# Fitting a nanobody to the loops and helices of a sugar transporter subunit

The site posed a mixed chemical problem: leucine and methionine side chains on helices lay beside loops offering aromatic rings, backbone hydrogen-bonding groups and an acidic side chain. A binder had to cover the greasy parts while accommodating the polar ones. The target was a PTS sugar transporter subunit IIA from Anaerococcus, and the binder was a 112-residue nanobody.

Target sequence: MLSDILFLERMSKVDKVNDWETAIEIATKPLIDDESVKSEYVNDMISSINKYGPYIVIDDYIAIPHAISEENVNKQSMSLLSIKEPVDLLGNPVKLFIVLAPEDRDSHMQSLAELSELLMDEEKKDIFINGSLEEINELIKKGA

Starting nanobody: EVQLVESGGGLVQAGGSLRLSCVASGIITDYNDLAWYRQPPGNERDWVATIWFAFTTSADSVKGRFTVSRDNAKNTLYLQMNSLEPEDTATYYCWDKDNEIWGQGTLVTVSS

In silico complex, binder last:
């Protein structure tokens, strides 16, 4: 369930960040702190974007940074950073960074299907982008 | 050991359409990051479009004209290219990030 891997303690809200690399670092911090990922996972995600471009920007204002890293992911997890002022990600304004740390390629990740359904709904998507962390958390729990 | 084979390229007049296919020799799932890139003659390889789960995104230069899709049952990635312009002339490559492999490319030439 999405609420099992993405919950309030893994969510952050800030007014502004200097750049998209810093946004990914801030977004990943809760997962580093609870040992779900190693700090090197931040570099894995940034390196992939630098090499291949902004392929992780999935909609207006929304990015889902992720990499496959058996060495740097200890357990399946997600985190979320909401930013009031858009940050530029290679020509794409982003306000919502959802970090995904997959444990392996084989998916038990019905959580991604839940997230996809929430973000396909325009009203719920707006809450993710512009709402409070508490509003976002209630959407995730209700959709479970 | 996964291999990617592109097809569907060719010569088309400006304003025309083409549909590119990329068949994978291995299993494709929703978790695979799959993308199209293109390399114009004498230039670097540029990102065109990405698909992951139900999410699609594309470069500004092709937004509204090119649509990426896939059929997991056929292990195939598609690029529907409409309203083609001479500037779209390039070799088009499919890419699987998770396996770190590229196809060999299919040439698209758009004449004026």
């Amino acid at each position: 369930m999405l609420s099992d891997i993405l919950f309030l303690e893994r969510m952050s809200k800030v007014d502004k960040v200097n750049d998209w690399e810093t946004a990914i670092e801030i977004a990943t911090k809760p997962l580093i702190d609870d040992e779900s990922v190693k700090s090197e996972y931040v570099n894995d995600m940034i390196s992939s974007i630098n090499k291949y471009g902004p392929y992780i920007v999935i909609d207006d204002y929304i990015a889902i940074p992720h990499a496959i890293s058996e060495e740097n992911v200890n357990k399946q997890s997600m985190s979320l950073l909401s930013i009031k002022e858009p940050v530029d990600l290679l020509g794409n304004p982003v306000k919502l960074f959802i970090v995904l740390a997959p444990e392996d390629r084989d998916s038990h990740m019905q959580s991604l299907a839940e997230l996809s359904e929430l973000l396909m709904d325009e009203e719920k998507k707006d809450i993710f982008i512009n709402g409070s962390l508490e509003e976002i958390n209630e959407l995730i729990k209700k959709g479970a | 050991e996964v291999q990617l084979v592109e097809s569907g390229g060719g010569l088309v007049q400006a304003g025309g359409s083409l549909r590119l296919s990329c068949v994978a020799s291995g299993i494709i799932t929703d978790y695979n990051d799959l993308a199209w890139y293109r390399q114009p003659p004498g230039n670097e390889r540029d990102w065109v479009a990405t698909i992951w789960f139900a999410f699609t995104t594309s470069a500004d230069s092709v937004k509204g004209r090119f649509t990426v899709s896939r059929d997991n049952a056929k292990n195939t990635l598609y690029l529907q290219m409409n309203s083609l312009e001479p500037e779209d002339t390039a070799t088009y490559y499919c890419w699987d990030k998770d396996n770190e492999i590229w196809g060999q490319g299919t040439l698209v030439t758009v004449s004026s």

All structures and binding effects here were computed, and only experiments could confirm them. Numbering runs sequentially along each chain, without an antibody scheme. Each step was made from, and compared with, the best design so far, called the reference.

## Step 1: D33F/F55L

D33F/F55L made the modelled interaction much stronger and became the reference. In CDR1, Asp33 had hydrogen-bonded to target His66; Phe33 gave up that bond but packed against target Ile58, Ile64 and His66, plausibly a better match for this largely nonpolar patch. In CDR2, Leu55 kept target Ile58 and Leu119, trading Ile64 and Ser116 for Met120. Binder Thr50 also gained a hydrogen bond to the target Tyr55 backbone.

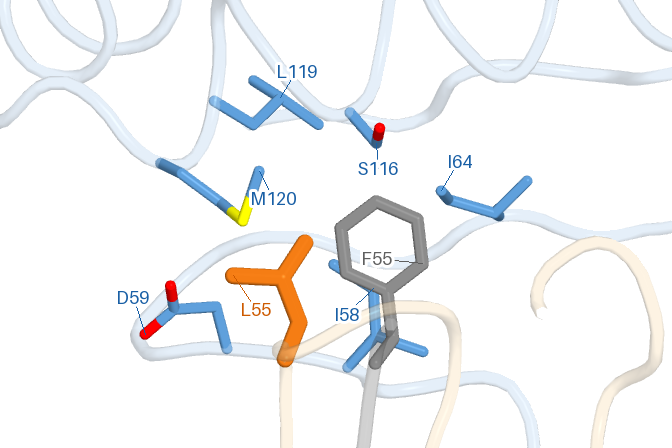
F55L near target Ile58, Leu119 and Met120, with the old side chain gray, the new one orange and target residues blue. In every panel, a dashed line is a polar contact in that particular model; the description keeps to bonds found in a majority of the models.

## Step 2: F33Y/T50V/E100F

F33Y/T50V/E100F was far inferior by the score. Tyr33 bonded to the target Tyr55 backbone but left Ile64, while Val50, lacking a hydroxyl, lost threonine's bond to that same backbone. Phe100 in CDR3 reached target Ile68, evidently without compensating.

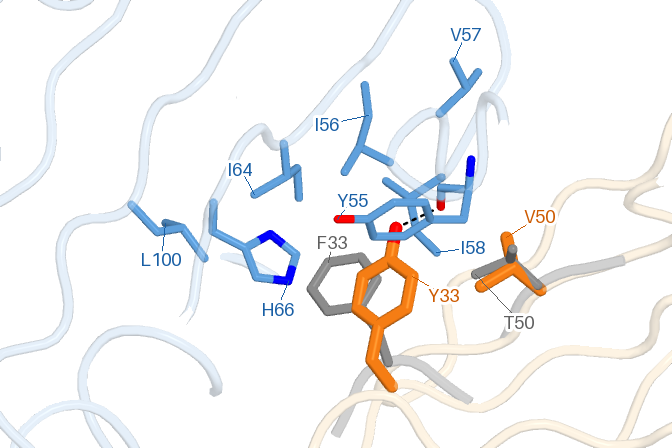
F33Y and T50V beside target Tyr55, Ile58, Ile64 and His66.

## Step 3: F33N/T57N

With F33N/T57N, the modelled interaction became much weaker. Small, polar Asn33 hardly reached the patch that phenylalanine had covered. In CDR2, Thr57 had hydrogen-bonded to the backbone of target Val57, Ile58 and Asp59, whereas Asn57 kept only the Val57 bond. Either loss could have contributed.

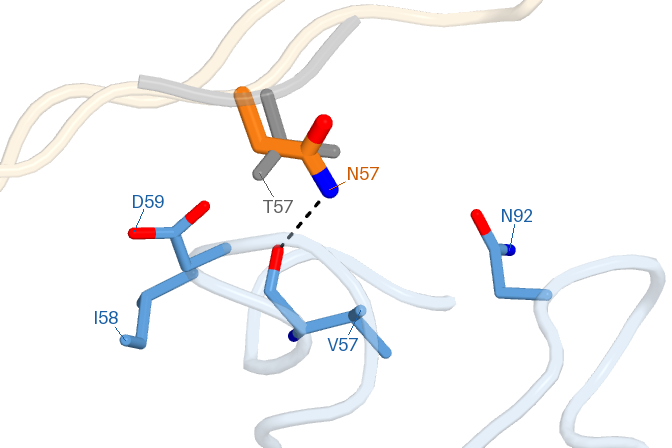
T57N beside target Val57, Ile58 and Asp59.

## Step 4: Y31M/F33Y/T57A

Y31M/F33Y/T57A left the score about level, so the reference stayed. Met31 in CDR1 shifted from target Leu112 toward Arg105 and His108, keeping Met109. Tyr33 bonded to the target backbone at Tyr55 and Ile56, and Ala57 retained packing without threonine's bonds. Tyrosine at 33 was therefore tolerable here, which cast suspicion on the other replacements in step 2.

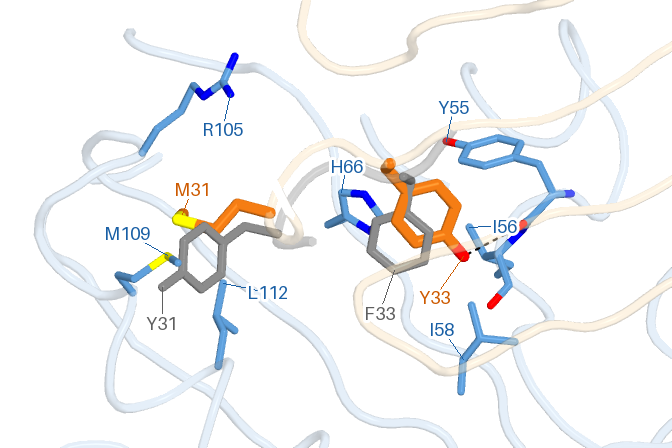
F33Y and Y31M with target Tyr55, His66, Arg105 and Met109.

## Step 5: F53L/D98L

F53L/D98L was predicted to diminish binding. Phe53 in CDR2 had lain across target Leu112, Ala113 and Ser116; the smaller leucine lost Ala113, perhaps covering the helix less well. Leu98 in CDR3 exchanged aspartate's hydrogen bond to target His66 for packing against Ile68 and Arg105.

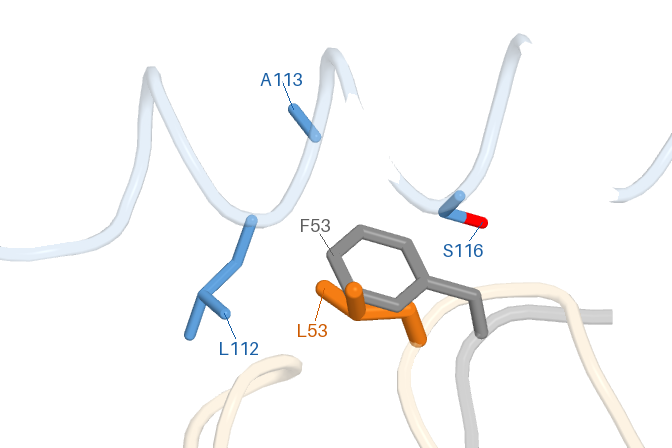
F53L against target Leu112, Ala113 and Ser116.

## Step 6: Y31S/T56V

Y31S/T56V made no clear difference to predicted binding and was not kept. Ser31 largely gave up tyrosine's contact with target Met109 and Leu112, suggesting that this ring was dispensable. Binder residue 56 only grazed target Ile58, whether threonine or valine.

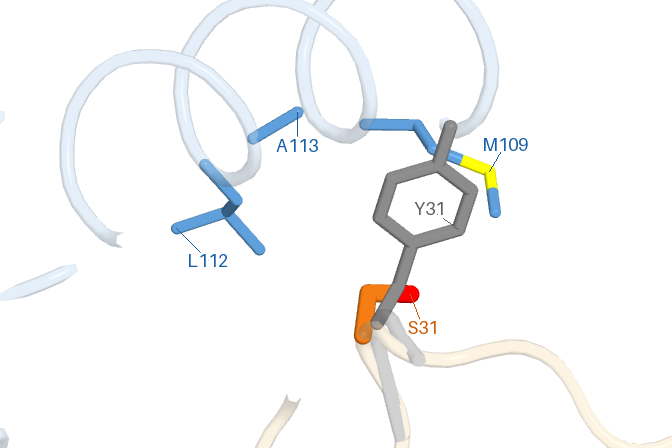
Y31S near target Met109 and Leu112.

## Step 7: N32P/W52F

N32P/W52F was superior by the score and became the reference. Asn32 in CDR1 had made no consistent contact, but proline's nonpolar ring settled against target Met109 and Leu112, while binder Tyr31 released Met109. In CDR2, Phe52 kept tryptophan's contacts with target Ile58, Ile64, Leu112 and Ser116, losing Leu115. New packing or a stiffer CDR1 might explain the gain, though neither replacement was tested alone.

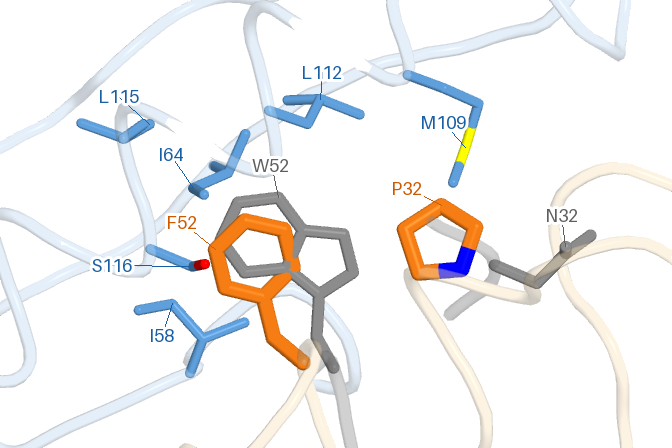
W52F and N32P among target Ile58, Ile64, Met109 and Leu112.

## Step 8: L55H/T56E/W95E

L55H/T56E/W95E weakened the modelled interaction. His55 kept leucine's packing and added hydrogen bonds to target Asp59 and Ser116, while Glu56 remained peripheral. Glu95, however, lost the packing that this CDR3 tryptophan had made with target Tyr52 and Tyr55. Removing that broad aromatic surface was a plausible cause.

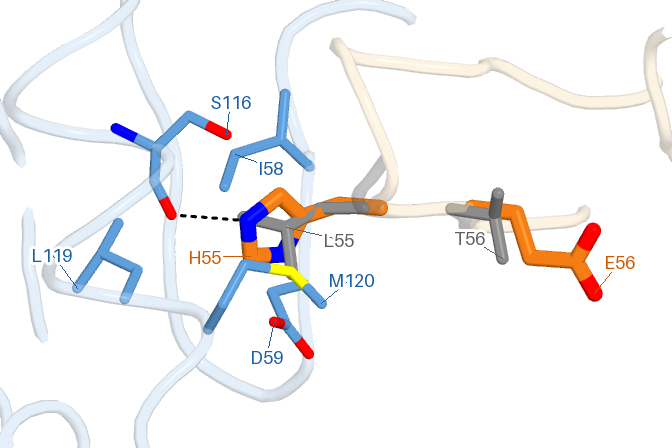
L55H and T56E near target Ile58, Asp59, Ser116 and Met120.

## Step 9: T57A/E100D

Predicted binding was essentially unchanged by T57A/E100D, and the reference stood. Ala57 again lost threonine's hydrogen bonds but stayed against target Val57 and Ile58, and binder Thr56 gained a backbone-to-backbone bond with Ile58, possibly compensating. Asp100 merely brushed target Tyr52.

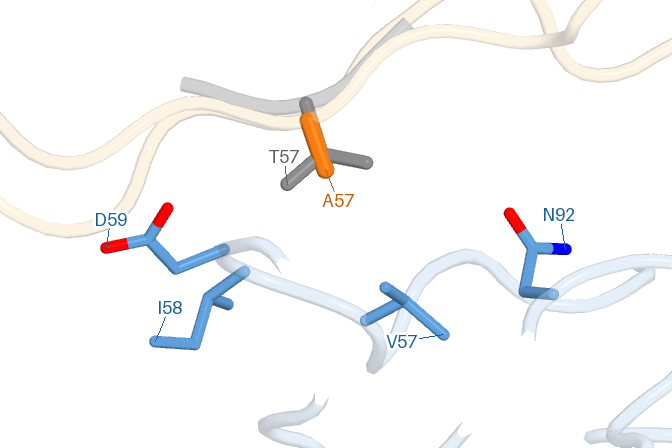
T57A beside target Val57, Ile58 and Asp59.

## Step 10: F33I/D98Y

F33I/D98Y scored about the same as the reference and was set aside. Ile33 retained only target Ile64 from phenylalanine's contacts. Tyr98 replaced a loosely engaged aspartate, packing against target His66, Arg105 and His108 and bonding through its backbone to Arg105. A loss and a gain may have cancelled.

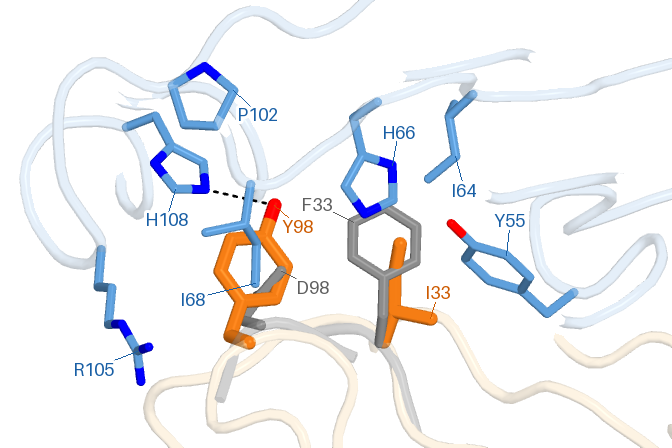
D98Y and F33I with target Ile64, His66, Arg105 and His108.

## Step 11: D30F/F52G/T57D

D30F/F52G/T57D was predicted to diminish binding sharply. Glycine removed the ring that had bridged the target's loop isoleucines and helix, and Asp57 lost consistent contact. The pose shifted: Phe30 reached target Glu117 and Met120, while framework Tyr37 left target Tyr52. This was consistent with binder Phe52 acting as an anchor.

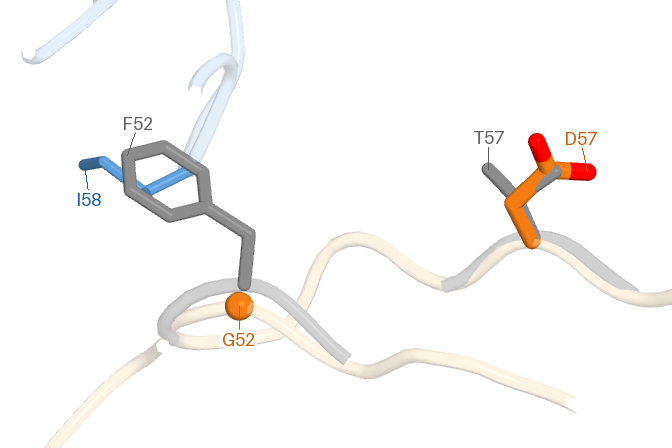
F52G and T57D near target Ile58, with the old binder laid onto the new pose.

## Step 12: F52E/F53L/K97M

F52E/F53L/K97M proved far inferior by the score. Glu52 hydrogen-bonded to target Ser116 but lost Ile64 and Leu112, and putting a carboxylate in such greasy surroundings was probably costly. Leu53 retained only target Ala113. Met97 in CDR3 preserved lysine's packing against target Tyr55 and His66.

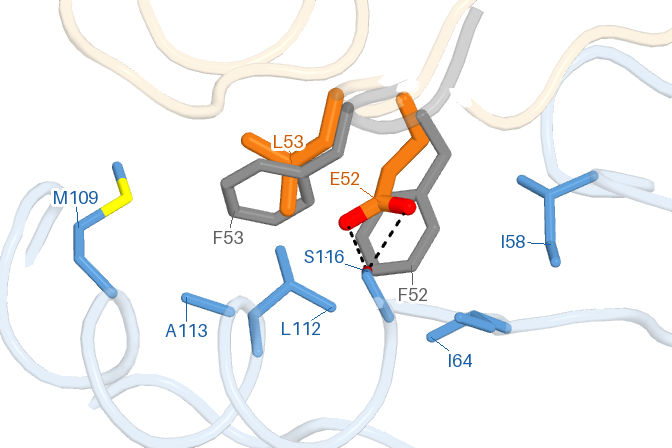
F52E and F53L among target Ile58, Ile64, Leu112 and Ser116.

## Step 13: T50I/F53L/E100N

The modelled interaction grew much weaker with T50I/F53L/E100N. Ile50 could not supply threonine's bond to the target Tyr55 backbone, and Leu53 lost target Met109 and Ala113. Packing also thinned at binder Phe33, Trp47 and Thr57. A new hydrogen bond from Asn100 to target Tyr52 did not rescue the design.

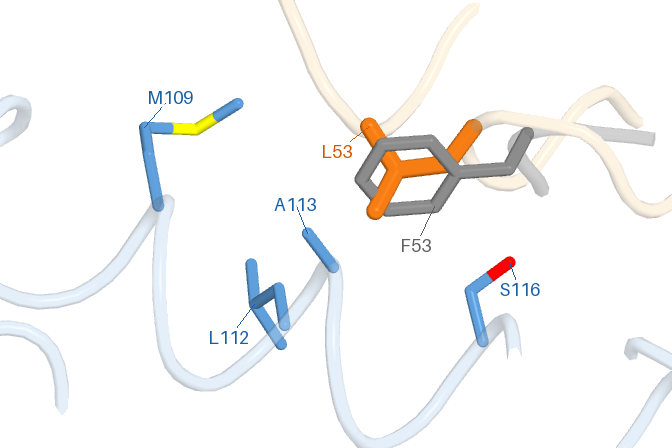
F53L against target Met109, Leu112, Ala113 and Ser116.

## Step 14: D98Q/N99Q

D98Q/N99Q had little effect on predicted binding and was not adopted. Both longer CDR3 side chains packed against target Arg105, previously only grazed, and Gln98 bonded to its backbone. These extra contacts brought no evident benefit.

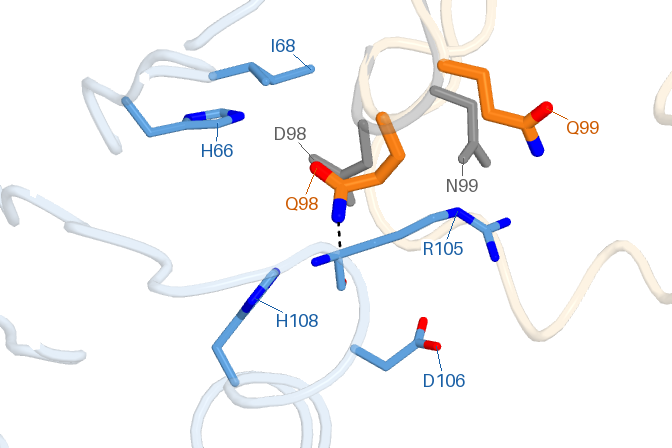
D98Q and N99Q near target His66, Arg105 and His108.

## Step 15: D30Y/T57D

D30Y/T57D was inferior by the score. Tyr30, like the aspartate before it, scarcely touched target Met109. Asp57 lost threonine's hydrogen bonds and sat close to target Asp60. Since alanine had been tolerated without those bonds, charge repulsion seemed the likelier explanation.

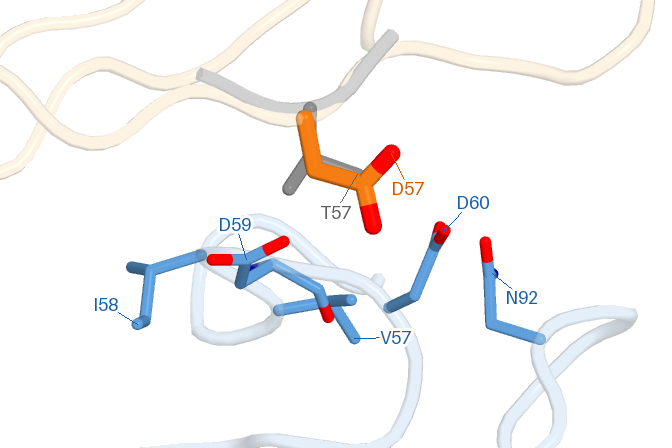
T57D beside target Val57, Ile58, Asp59 and Asp60.

## Step 16: T57A/K97A/N99R

T57A/K97A/N99R was predicted to boost binding and became the reference. Ala57 kept its packing, again accompanied by the backbone bond between binder Thr56 and target Ile58. Ala97 retained target Tyr55 but released His66, which now hydrogen-bonded to binder Asp98. Arg99 packed against target Arg105 despite their like charges. Earlier T57A designs had been neutral, hinting at the CDR3 replacements, but the contacts did not settle the cause.

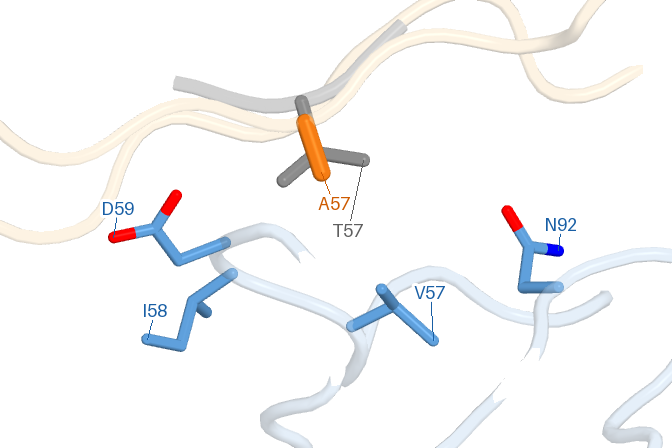
T57A next to target Val57, Ile58 and Asp59.

## Step 17: L55R/A97Y

L55R/A97Y gave a weaker modelled interaction. Arg55 formed salt bridges with target Asp59 and Glu122, but approached Lys125 and abandoned Leu119 and Met120. Tyr97 added hydrogen bonds and broad packing, including target Tyr52, His66 and Ile68. The lost hydrophobic contact may have outweighed these additions.

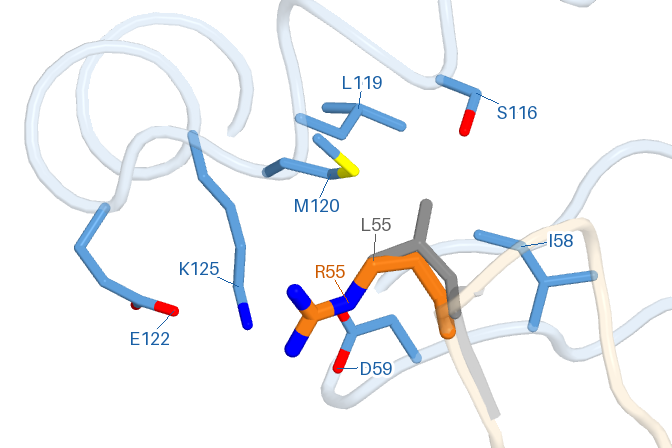
L55R among target Asp59, Leu119, Met120, Glu122 and Lys125.

## What the predictions favored

The best design came from step 16 and carried N32P/D33F/W52F/F55L/T57A/K97A/N99R. It was far superior to the start by the score, with a confidently predicted interface.

Final nanobody: EVQLVESGGGLVQAGGSLRLSCVASGIITDYPFLAWYRQPPGNERDWVATIFFALTASADSVKGRFTVSRDNAKNTLYLQMNSLEPEDTATYYCWDADREIWGQGTLVTVSS

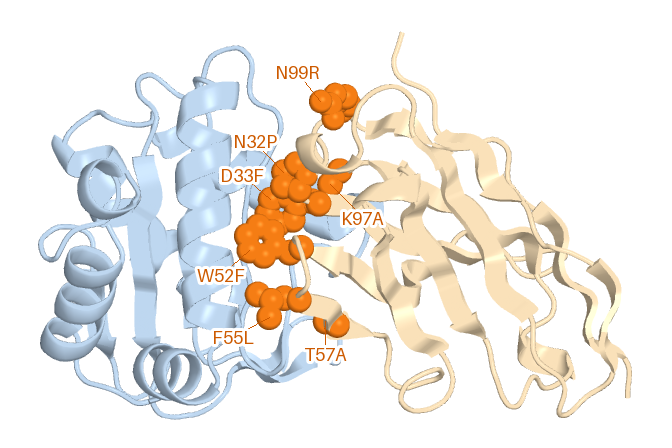
The final complex, with the target pale blue, the binder pale orange and side chains differing from the start as orange spheres.

Because replacements always came in groups, preferences at single positions remained inferences. The predictions favored a nonpolar core: binder Phe33 and Phe52 over target Ile58 and Ile64, Pro32 and Phe53 on the helix around target Leu112, and Leu55 against target Leu119 and Met120. Binder Tyr37, Trp47, Trp95 and Trp102 supplied aromatic cover for target Tyr52 and Tyr55.

Polar groups seemed most useful when paired with the target's loop backbone, as at binder Thr50. Binder position 57 suited alanine or threonine, 97 could be small, and 31, 98 and 99 tolerated variety.

The choices to avoid, all found in designs with weaker predicted binding, were asparagine at binder position 33, valine or isoleucine at 50, glycine or glutamate at 52, leucine at 53, histidine or arginine at 55, aspartate or asparagine at 57, and glutamate at 95. Overall, the predictions favored keeping the hydrophobic surface covered over trading that coverage for extra hydrogen bonds or salt bridges.